Shaping an antibody against a Flammeovirga TOBE domain

The target was a TOBE domain-containing protein from Flammeovirga, possibly one domain of a longer chain. Its site was a patch of beta strands and neighbouring loops, and the binder was an antibody Fv.

Target sequence: MNRFTGIITRIDGQQNIHQLSIQLNDVSFRALIIDHEINPINFSVGDKVGVIFKDSEVFMGKDHIEHISIQNQVSGVIKNIEIGDVLSRVFLETSIGMVSSLISSSSVKRLDFKKGEKACAFIKTNEIILEKI

Starting design: VH: EVKLLESGGGLVQPGGSLKLSCAASGFTFSHYMMNWVRQAPGKGLEWIGEIDQASTIINYTPSLKDKFIISRDNAKNTLYLQMIKVRSEDTALYYCVRENVAQNALASWGQGTLVTVSA VL: QAVVTQESALTTSPGETVTLTCRSSTGAITEVFGVNWVQEKPDHLFTGLIGGTSTRIPGVPARFSGSLIGDKAALTITGAQTEDEAIYFCALWHDKQWVFGGGTKLTVL

Computed backbone of the complex, before any changes:
Amino acid sequence: MNRFTGIITRIDGQQNIHQLSIQLNDVSFRALIIDHEINPINFSVGDKVGVIFKDSEVFMGKDHIEHISIQNQVSGVIKNIEIGDVLSRVFLETSIGMVSSLISSSSVKRLDFKKGEKACAFIKTNEIILEKI
Amino acid sequence: EVKLLESGGGLVQPGGSLKLSCAASGFTFSHYMMNWVRQAPGKGLEWIGEIDQASTIINYTPSLKDKFIISRDNAKNTLYLQMIKVRSEDTALYYCVRENVAQNALASWGQGTLVTVSA
Amino acid sequence: QAVVTQESALTTSPGETVTLTCRSSTGAITEVFGVNWVQEKPDHLFTGLIGGTSTRIPGVPARFSGSLIGDKAALTITGAQTEDEAIYFCALWHDKQWVFGGGTKLTVL
């Protein structure tokens, strides 16, 4: 489980669907919030929030990809890889902290991920969980 | 290495104004929220306020809101604190603090600049 | 306004485990991300230790840990050392402001 903090800088959308922009140091995350409560949204610009996402929802690539619909992309350096039989955990040191990704061991081999190399983590906007501080 | 160097402190008369500066180096200044904190002689810490990376979100301790103006110049890597109509209780060490937002952390502190409001 | 309360002073010995606490006048501290711990050493040398309630800032020794214990936030020093003699402040993020406690003077004899 990846756990960070950010500040809400923008809220887009209306009714029960909102996209929030959250600043984490130098990285701006986007989160899609679907509000089913009587009060459609209780976040405001300037709020500090926990930014939470599962390591199983973090995709890995070798570099930033401009022509892809995934909006959250965080570049860093691979600090460590824990190789299992089926699943491997990649630890990426980034400007926002350590990001962990749980991907198939075959993907680690196919992409030739190695400690000390550059890589990029990708997270979909609908996989971000926000909590008020 | 993160370095924060406050300046502009000194002796000021009650009712005067003073502008403090904090020169930042060793990191990309425009990527971080910045804070001012003060410590009066023999007292604890008092948070004055914070400013975000783009100067669009500025928060103050409510009782201090009309006494201080926080600003920043990202091109000069400098944080500012404008003090307005100072009083004797404003005598303190004033600290510049870099916030690591991703960890919600008041992580890096300067050495402070002393403001003395003479009676 | 919220008032943050800390022990005024604590004494420990080298090798002992000591826990400093931080309490809010507004009720139990339940925020998983809202607590900071800051160390002040002589000549007003301030260093951040813990952010986000339990996250150790890079470069801070592993003997320092942050947690929530009951209704309070806690800083635990596991195996205190003589250089840990300092004043420790907690800060709570509450209502769009940082609110500092009064500080705990830790003496290591």

All structures and binding effects here were computed from modelled complexes, and none was measured. Numbering runs sequentially along each chain; antibody residues carry VH or VL, and unlabelled residues are the target's. Each step was compared with the reference, the best design up to then.

Step 1 changed VH alanine 102 to proline and VL glycine 34 to arginine. The alanine's backbone hydrogen-bonded to Thr5 and Asn25, and it packed against Ile96; the glycine grazed Ile133. Predicted affinity fell sharply, and no reliable pose emerged. Proline lacks a backbone NH, which may have disrupted the pairing with Thr5.

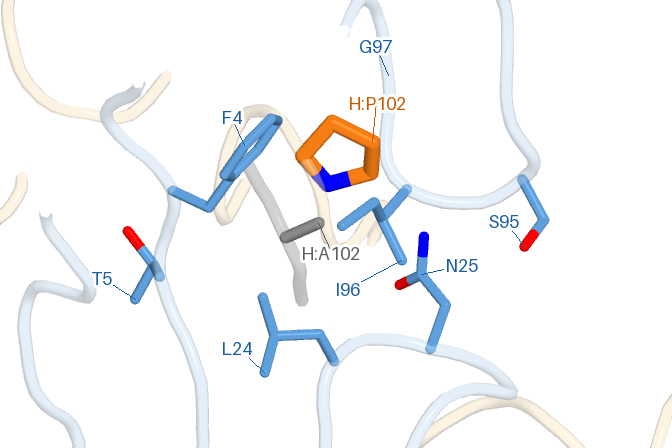
VH alanine 102 to proline, overlaid on the reference pose near Thr5, Asn25 and Ile96, with the old side chain gray, the new one orange and the target blue. Throughout, dashed lines are the polar contacts of just the one model drawn; the text goes by what most predictions agree on, which may be fewer bonds.

Step 2 took VL glutamate 31 to phenylalanine and VL glycine 34 to glutamate, both beside Ile133. The result was a large predicted loss, without a trustworthy pose. The loop may have needed glycine's small size or flexibility.

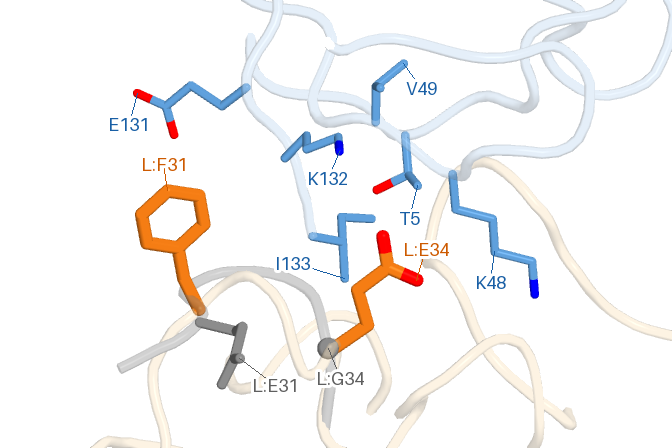
VL glutamate 31 to phenylalanine and VL glycine 34 to glutamate, overlaid on the reference pose near Glu131 and Ile133.

Step 3 paired VH glutamine 53 to phenylalanine with VH alanine 102 to threonine. The glutamine had hydrogen-bonded to the Asn25 backbone, the alanine to Thr5 and Asn25. The predicted effect was strongly negative. VH Phe53 met Ile7 and Gln23, and VH Thr102 added Phe4 and Leu24, but this packing perhaps could not replace the glutamine's bond.

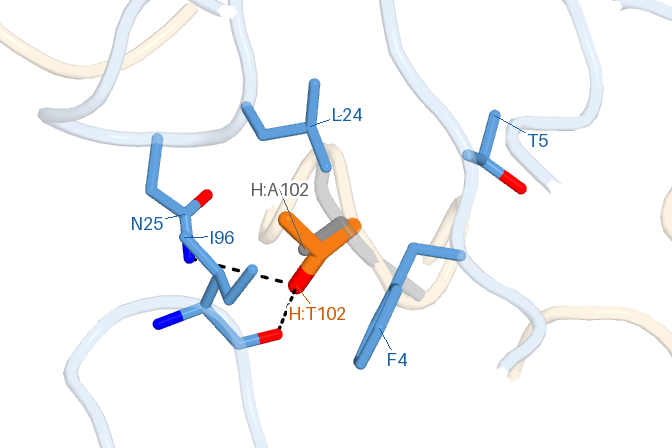
VH alanine 102 to threonine, among Phe4, Thr5, Leu24, Asn25 and Ile96.

Step 4 tried VL phenylalanine 33 to tyrosine and VL lysine 96 to arginine. The ring lay against Arg3, Gly50, Ile52 and Ile133, and the lysine formed a salt bridge with Asp47. Though conservative, the pair was expected to hurt badly. The pose was too uncertain to show why.

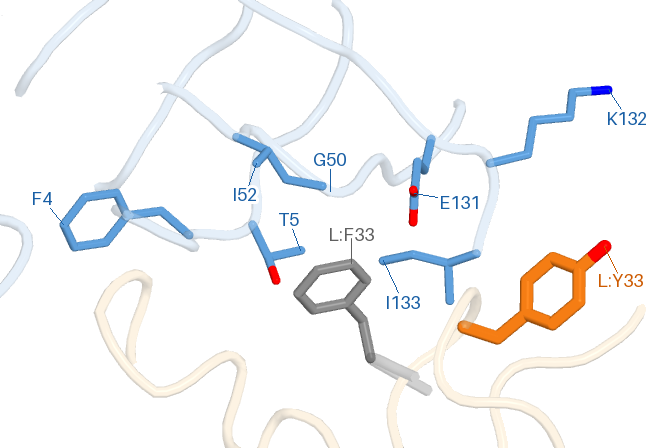
VL phenylalanine 33 to tyrosine, overlaid on the reference pose near Gly50, Ile52 and Ile133.

Step 5 changed VH glutamate 99 to aspartate and VL glycine 34 to phenylalanine, at a salt bridge to Lys48 and a faint contact with Ile133. Predicted affinity was far lower, with no dependable pose. Every variant replacing this glycine had lost heavily, suggesting little room there, though each carried another substitution.

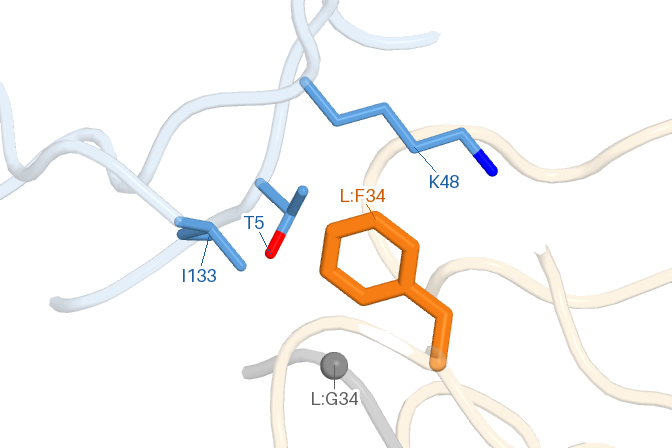
VL glycine 34 to phenylalanine, with Thr5, Lys48 and Ile133.

Step 6 combined VH histidine 31 to asparagine with VH valine 101 to glutamate. The histidine rested on Asp26; the valine covered Gly6 and bonded through its backbone to Asn25. A steep predicted loss followed, and the pose was unresolved. Burying a charge against the strand was a plausible cost.

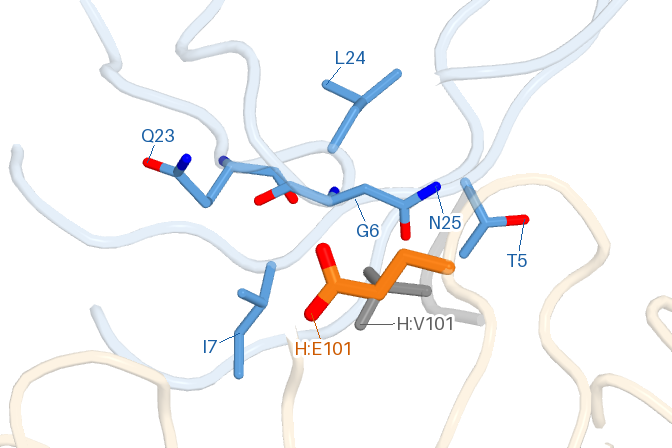
VH valine 101 to glutamate, overlaid on the reference pose near Gly6, Leu24 and Asn25.

Step 7 took VH aspartate 52 to asparagine, at a position without steady contact, and VH valine 101 to isoleucine, over Gly6. Predicted affinity rose, and this became the reference. VH Asn52 only brushed Thr9, while VH Ile101 kept the backbone bond and extended its packing to Leu24 and Asn25. The extra carbon probably filled space, although removing the aspartate's charge could also have mattered.

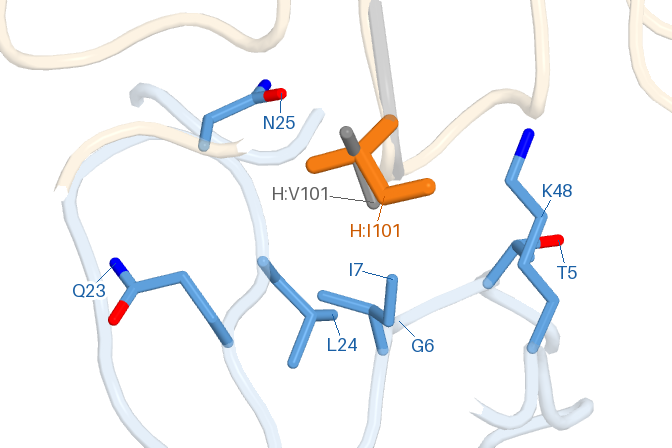
VH valine 101 to isoleucine, beside Gly6, Leu24 and Asn25.

Step 8 changed VH alanine 102 to isoleucine, in the Thr5-paired position, and VL phenylalanine 33 to leucine, where the ring had spanned Arg3 to Ile133. The predicted effect was negative. VL Leu33 retained only Ile133, VH Ile102 lost the Asn25 bond, and VH Gln103 lost its bond to the Ile96 backbone. Reduced cover or a displaced loop could explain it.

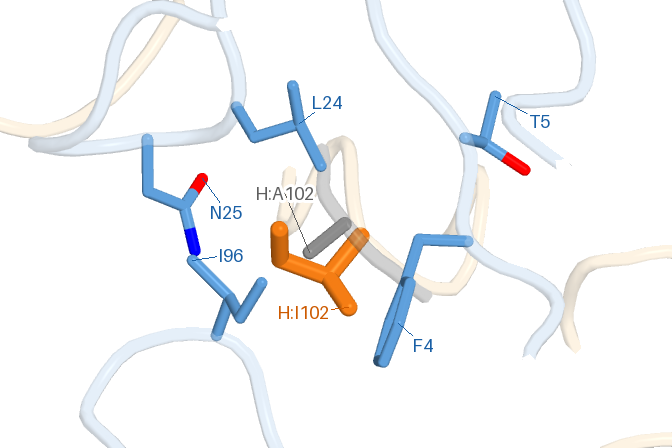
VH alanine 102 to isoleucine, near Thr5, Asn25 and Ile96.

Step 9 tried VH asparagine 52 to lysine and VH asparagine 104 to proline. The first had skimmed Thr9; the second touched Thr5 and hydrogen-bonded to Lys48. Predicted affinity dropped steeply, leaving no credible pose. Proline may have distorted the loop, or the lysine may have repelled Lys48.

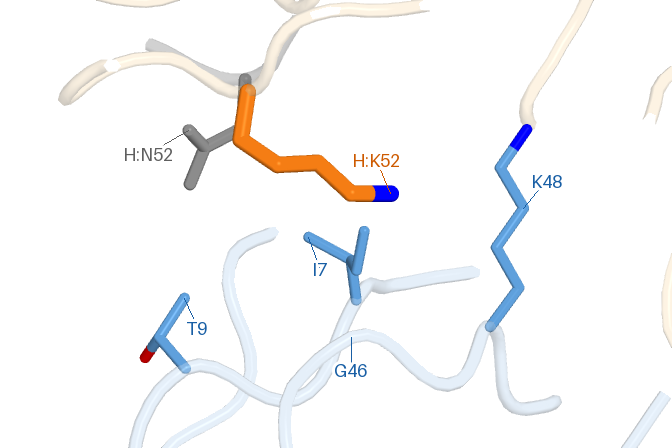
VH asparagine 52 to lysine, overlaid on the reference pose near Thr9 and Lys48.

Step 10 changed VH alanine 107 to glutamate and VL valine 35 to isoleucine, neither in steady contact with the target. This brought a predicted gain, and both were carried forward. The new residues also stayed off the target, but VH Asn100 gained a bond to Asn25 as VH Asn104 lost its bond to Lys48. The effect was presumably indirect, perhaps through loop shape.

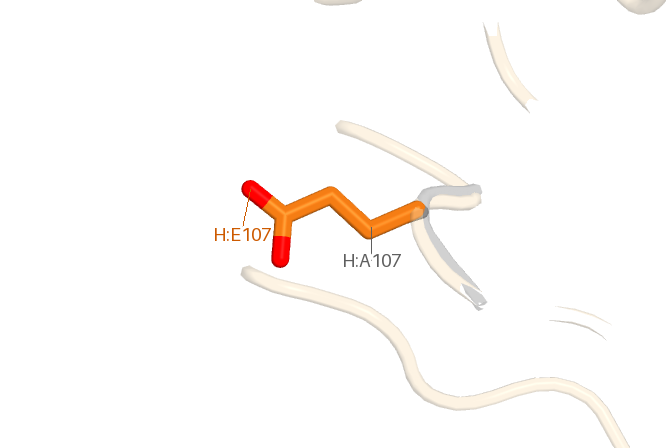
VH alanine 107 to glutamate, with no target residue near enough to draw.

Step 11 took VH asparagine 59 to leucine and VH glutamate 99 to tyrosine. The asparagine barely reached Ile7 and Gly46, and the glutamate was salt-bridged to Lys48. Predicted affinity was higher, making this the reference. VH Leu59 just grazed Gly46, while VH Tyr99 both hydrogen-bonded to Lys48 and packed against it. Lysine has a hydrocarbon stem as well as a charged tip, and tyrosine likely suited both, with VH Glu50 still supplying a countercharge.

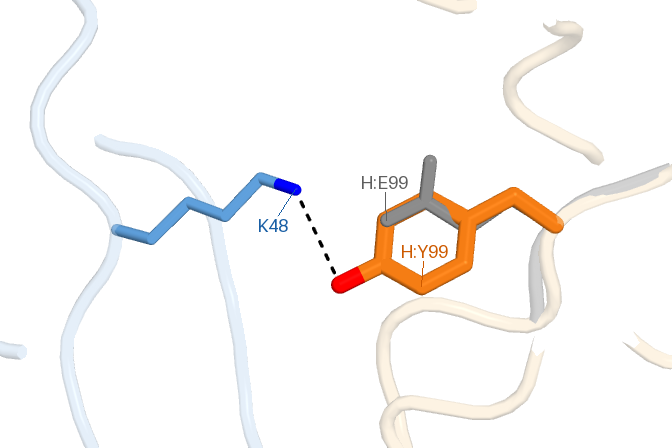
VH glutamate 99 to tyrosine, beside Lys48.

Step 12 paired VH asparagine 100 to leucine with VL tryptophan 93 to glutamine. These had bonded to Asn25 and packed on Lys48, respectively. The change was expected to hurt considerably. Both replacements hardly touched those partners, and VH Ile57 left Ile7 and Thr9, suggesting a broader loosening.

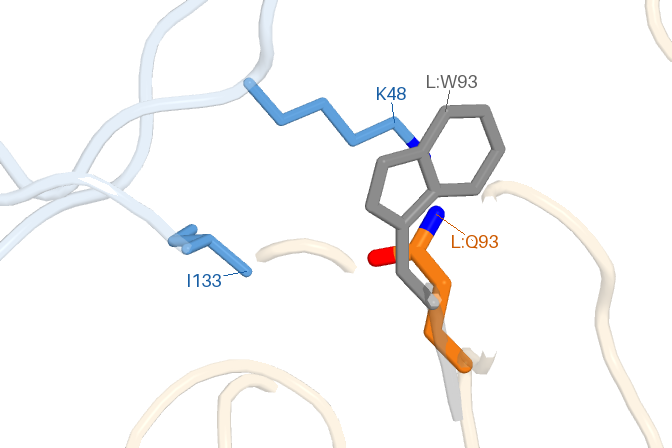
VL tryptophan 93 to glutamine, near Lys48 and Ile133.

Step 13 changed VH isoleucine 101 to leucine and VL tryptophan 98 to phenylalanine. The isoleucine now lay across Thr5, Gly6, Ile7, Leu24 and Lys48, while the tryptophan grazed Lys48. Predicted affinity fell. VL Phe98 kept that faint contact, but VH Leu101 missed Leu24, so isoleucine's branching may have fitted better.

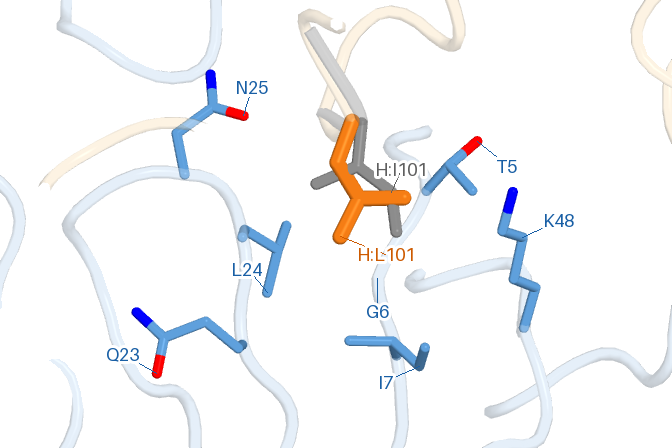
VH isoleucine 101 to leucine, near Gly6, Ile7 and Leu24.

Step 14 tried VH alanine 102 to valine, again opposite Thr5, and VL valine 32 to aspartate, which had sat on Glu131 and Ile133. The predicted loss was large. VL Asp32 lost steady contact, possibly repelled by Glu131. VH Val102 touched more of the target, yet its Asn25 bond and the VH Gln103 bond to Ile96 disappeared.

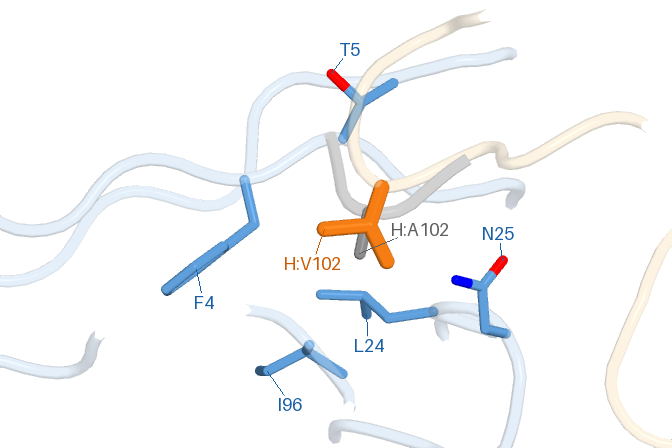
VH alanine 102 to valine, among Phe4, Thr5, Asn25 and Ile96.

Step 15 combined VH isoleucine 101 to phenylalanine with VH alanine 102 to proline, neighbours whose backbones bonded to Asn25 and, for the alanine, Thr5. Predicted affinity was much lower. Both still packed against the target, but those bonds vanished, as did the VH Tyr99 bond to Lys48. Packing alone apparently could not anchor the loop.

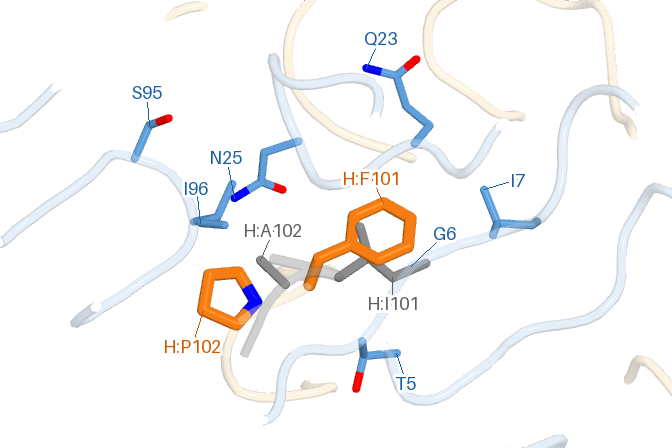
VH isoleucine 101 to phenylalanine and VH alanine 102 to proline, near Thr5, Gly6, Asn25 and Ile96.

Step 16 took VH isoleucine 101 to valine and VL tryptophan 93 to glutamate; both old residues had packed on Lys48. The predicted effect was heavily negative. VH Val101 no longer reached Lys48, and VL Glu93 formed a salt bridge with it while VH Glu50 lost its own. The new acid seemingly just competed for the lysine, at the price of an aromatic ring.

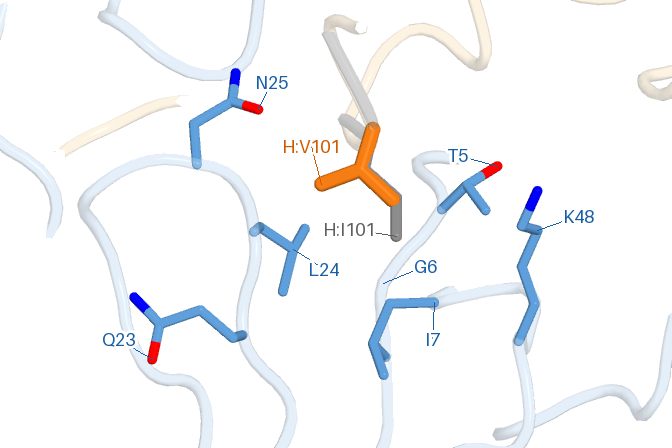
VH isoleucine 101 to valine, near Gly6, Leu24 and Lys48.

Step 17 changed VH isoleucine 57 to valine and VH tyrosine 99 to isoleucine. The former covered Ile7, Thr9, Val45 and Gly46, and the latter held Lys48. The outcome was a predicted loss. VH Val57 fell short of Thr9 and Val45, and VH Ile99 left Lys48, so both probably lacked reach.

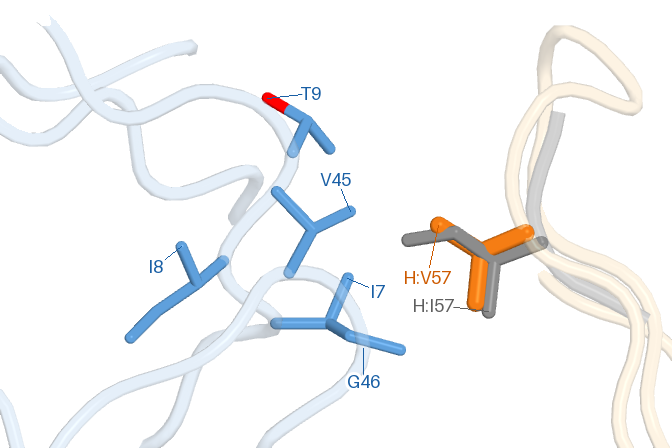
VH isoleucine 57 to valine, near Ile7, Thr9, Val45 and Gly46.

The best design was the one from step 11, with a confidently modelled interface and far higher predicted affinity than the start. It carried VH Asn52, Leu59, Tyr99, Ile101 and Glu107, plus VL Ile35.

Final design: VH: EVKLLESGGGLVQPGGSLKLSCAASGFTFSHYMMNWVRQAPGKGLEWIGEINQASTIILYTPSLKDKFIISRDNAKNTLYLQMIKVRSEDTALYYCVRYNIAQNALESWGQGTLVTVSA VL: QAVVTQESALTTSPGETVTLTCRSSTGAITEVFGINWVQEKPDHLFTGLIGGTSTRIPGVPARFSGSLIGDKAALTITGAQTEDEAIYFCALWHDKQWVFGGGTKLTVL

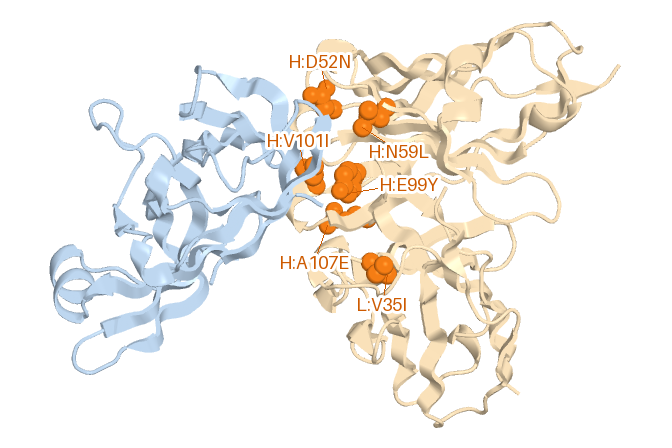
The final complex, with the target pale blue, the binder pale orange and the substituted side chains as orange spheres.

Since substitutions came in pairs, the lessons for single positions are inferences. The predictions favored a VH loop hydrogen-bonded along Thr5, Asn25 and Ile96, with asparagine at 100, isoleucine at 101, alanine at 102 and glutamine at 103. Nearby, VH Gln53 supplied a bond to the Asn25 backbone, and VH Ile57 gave hydrophobic cover from Ile7 to Val45. Lys48 was best served by one acid, VH Glu50, and the aromatic rings of VH Tyr99 and VL Trp93. At the edges, VL Lys96 paired with Asp47 and VL Val32 packed on Ile133.

The predictions argued against proline in that VH loop, anything larger than alanine at VH 102, replacing VL Gly34, and acids at VH 101, VL 32 or VL 93. Extra packing tended to be favored only when the backbone hydrogen bonds survived.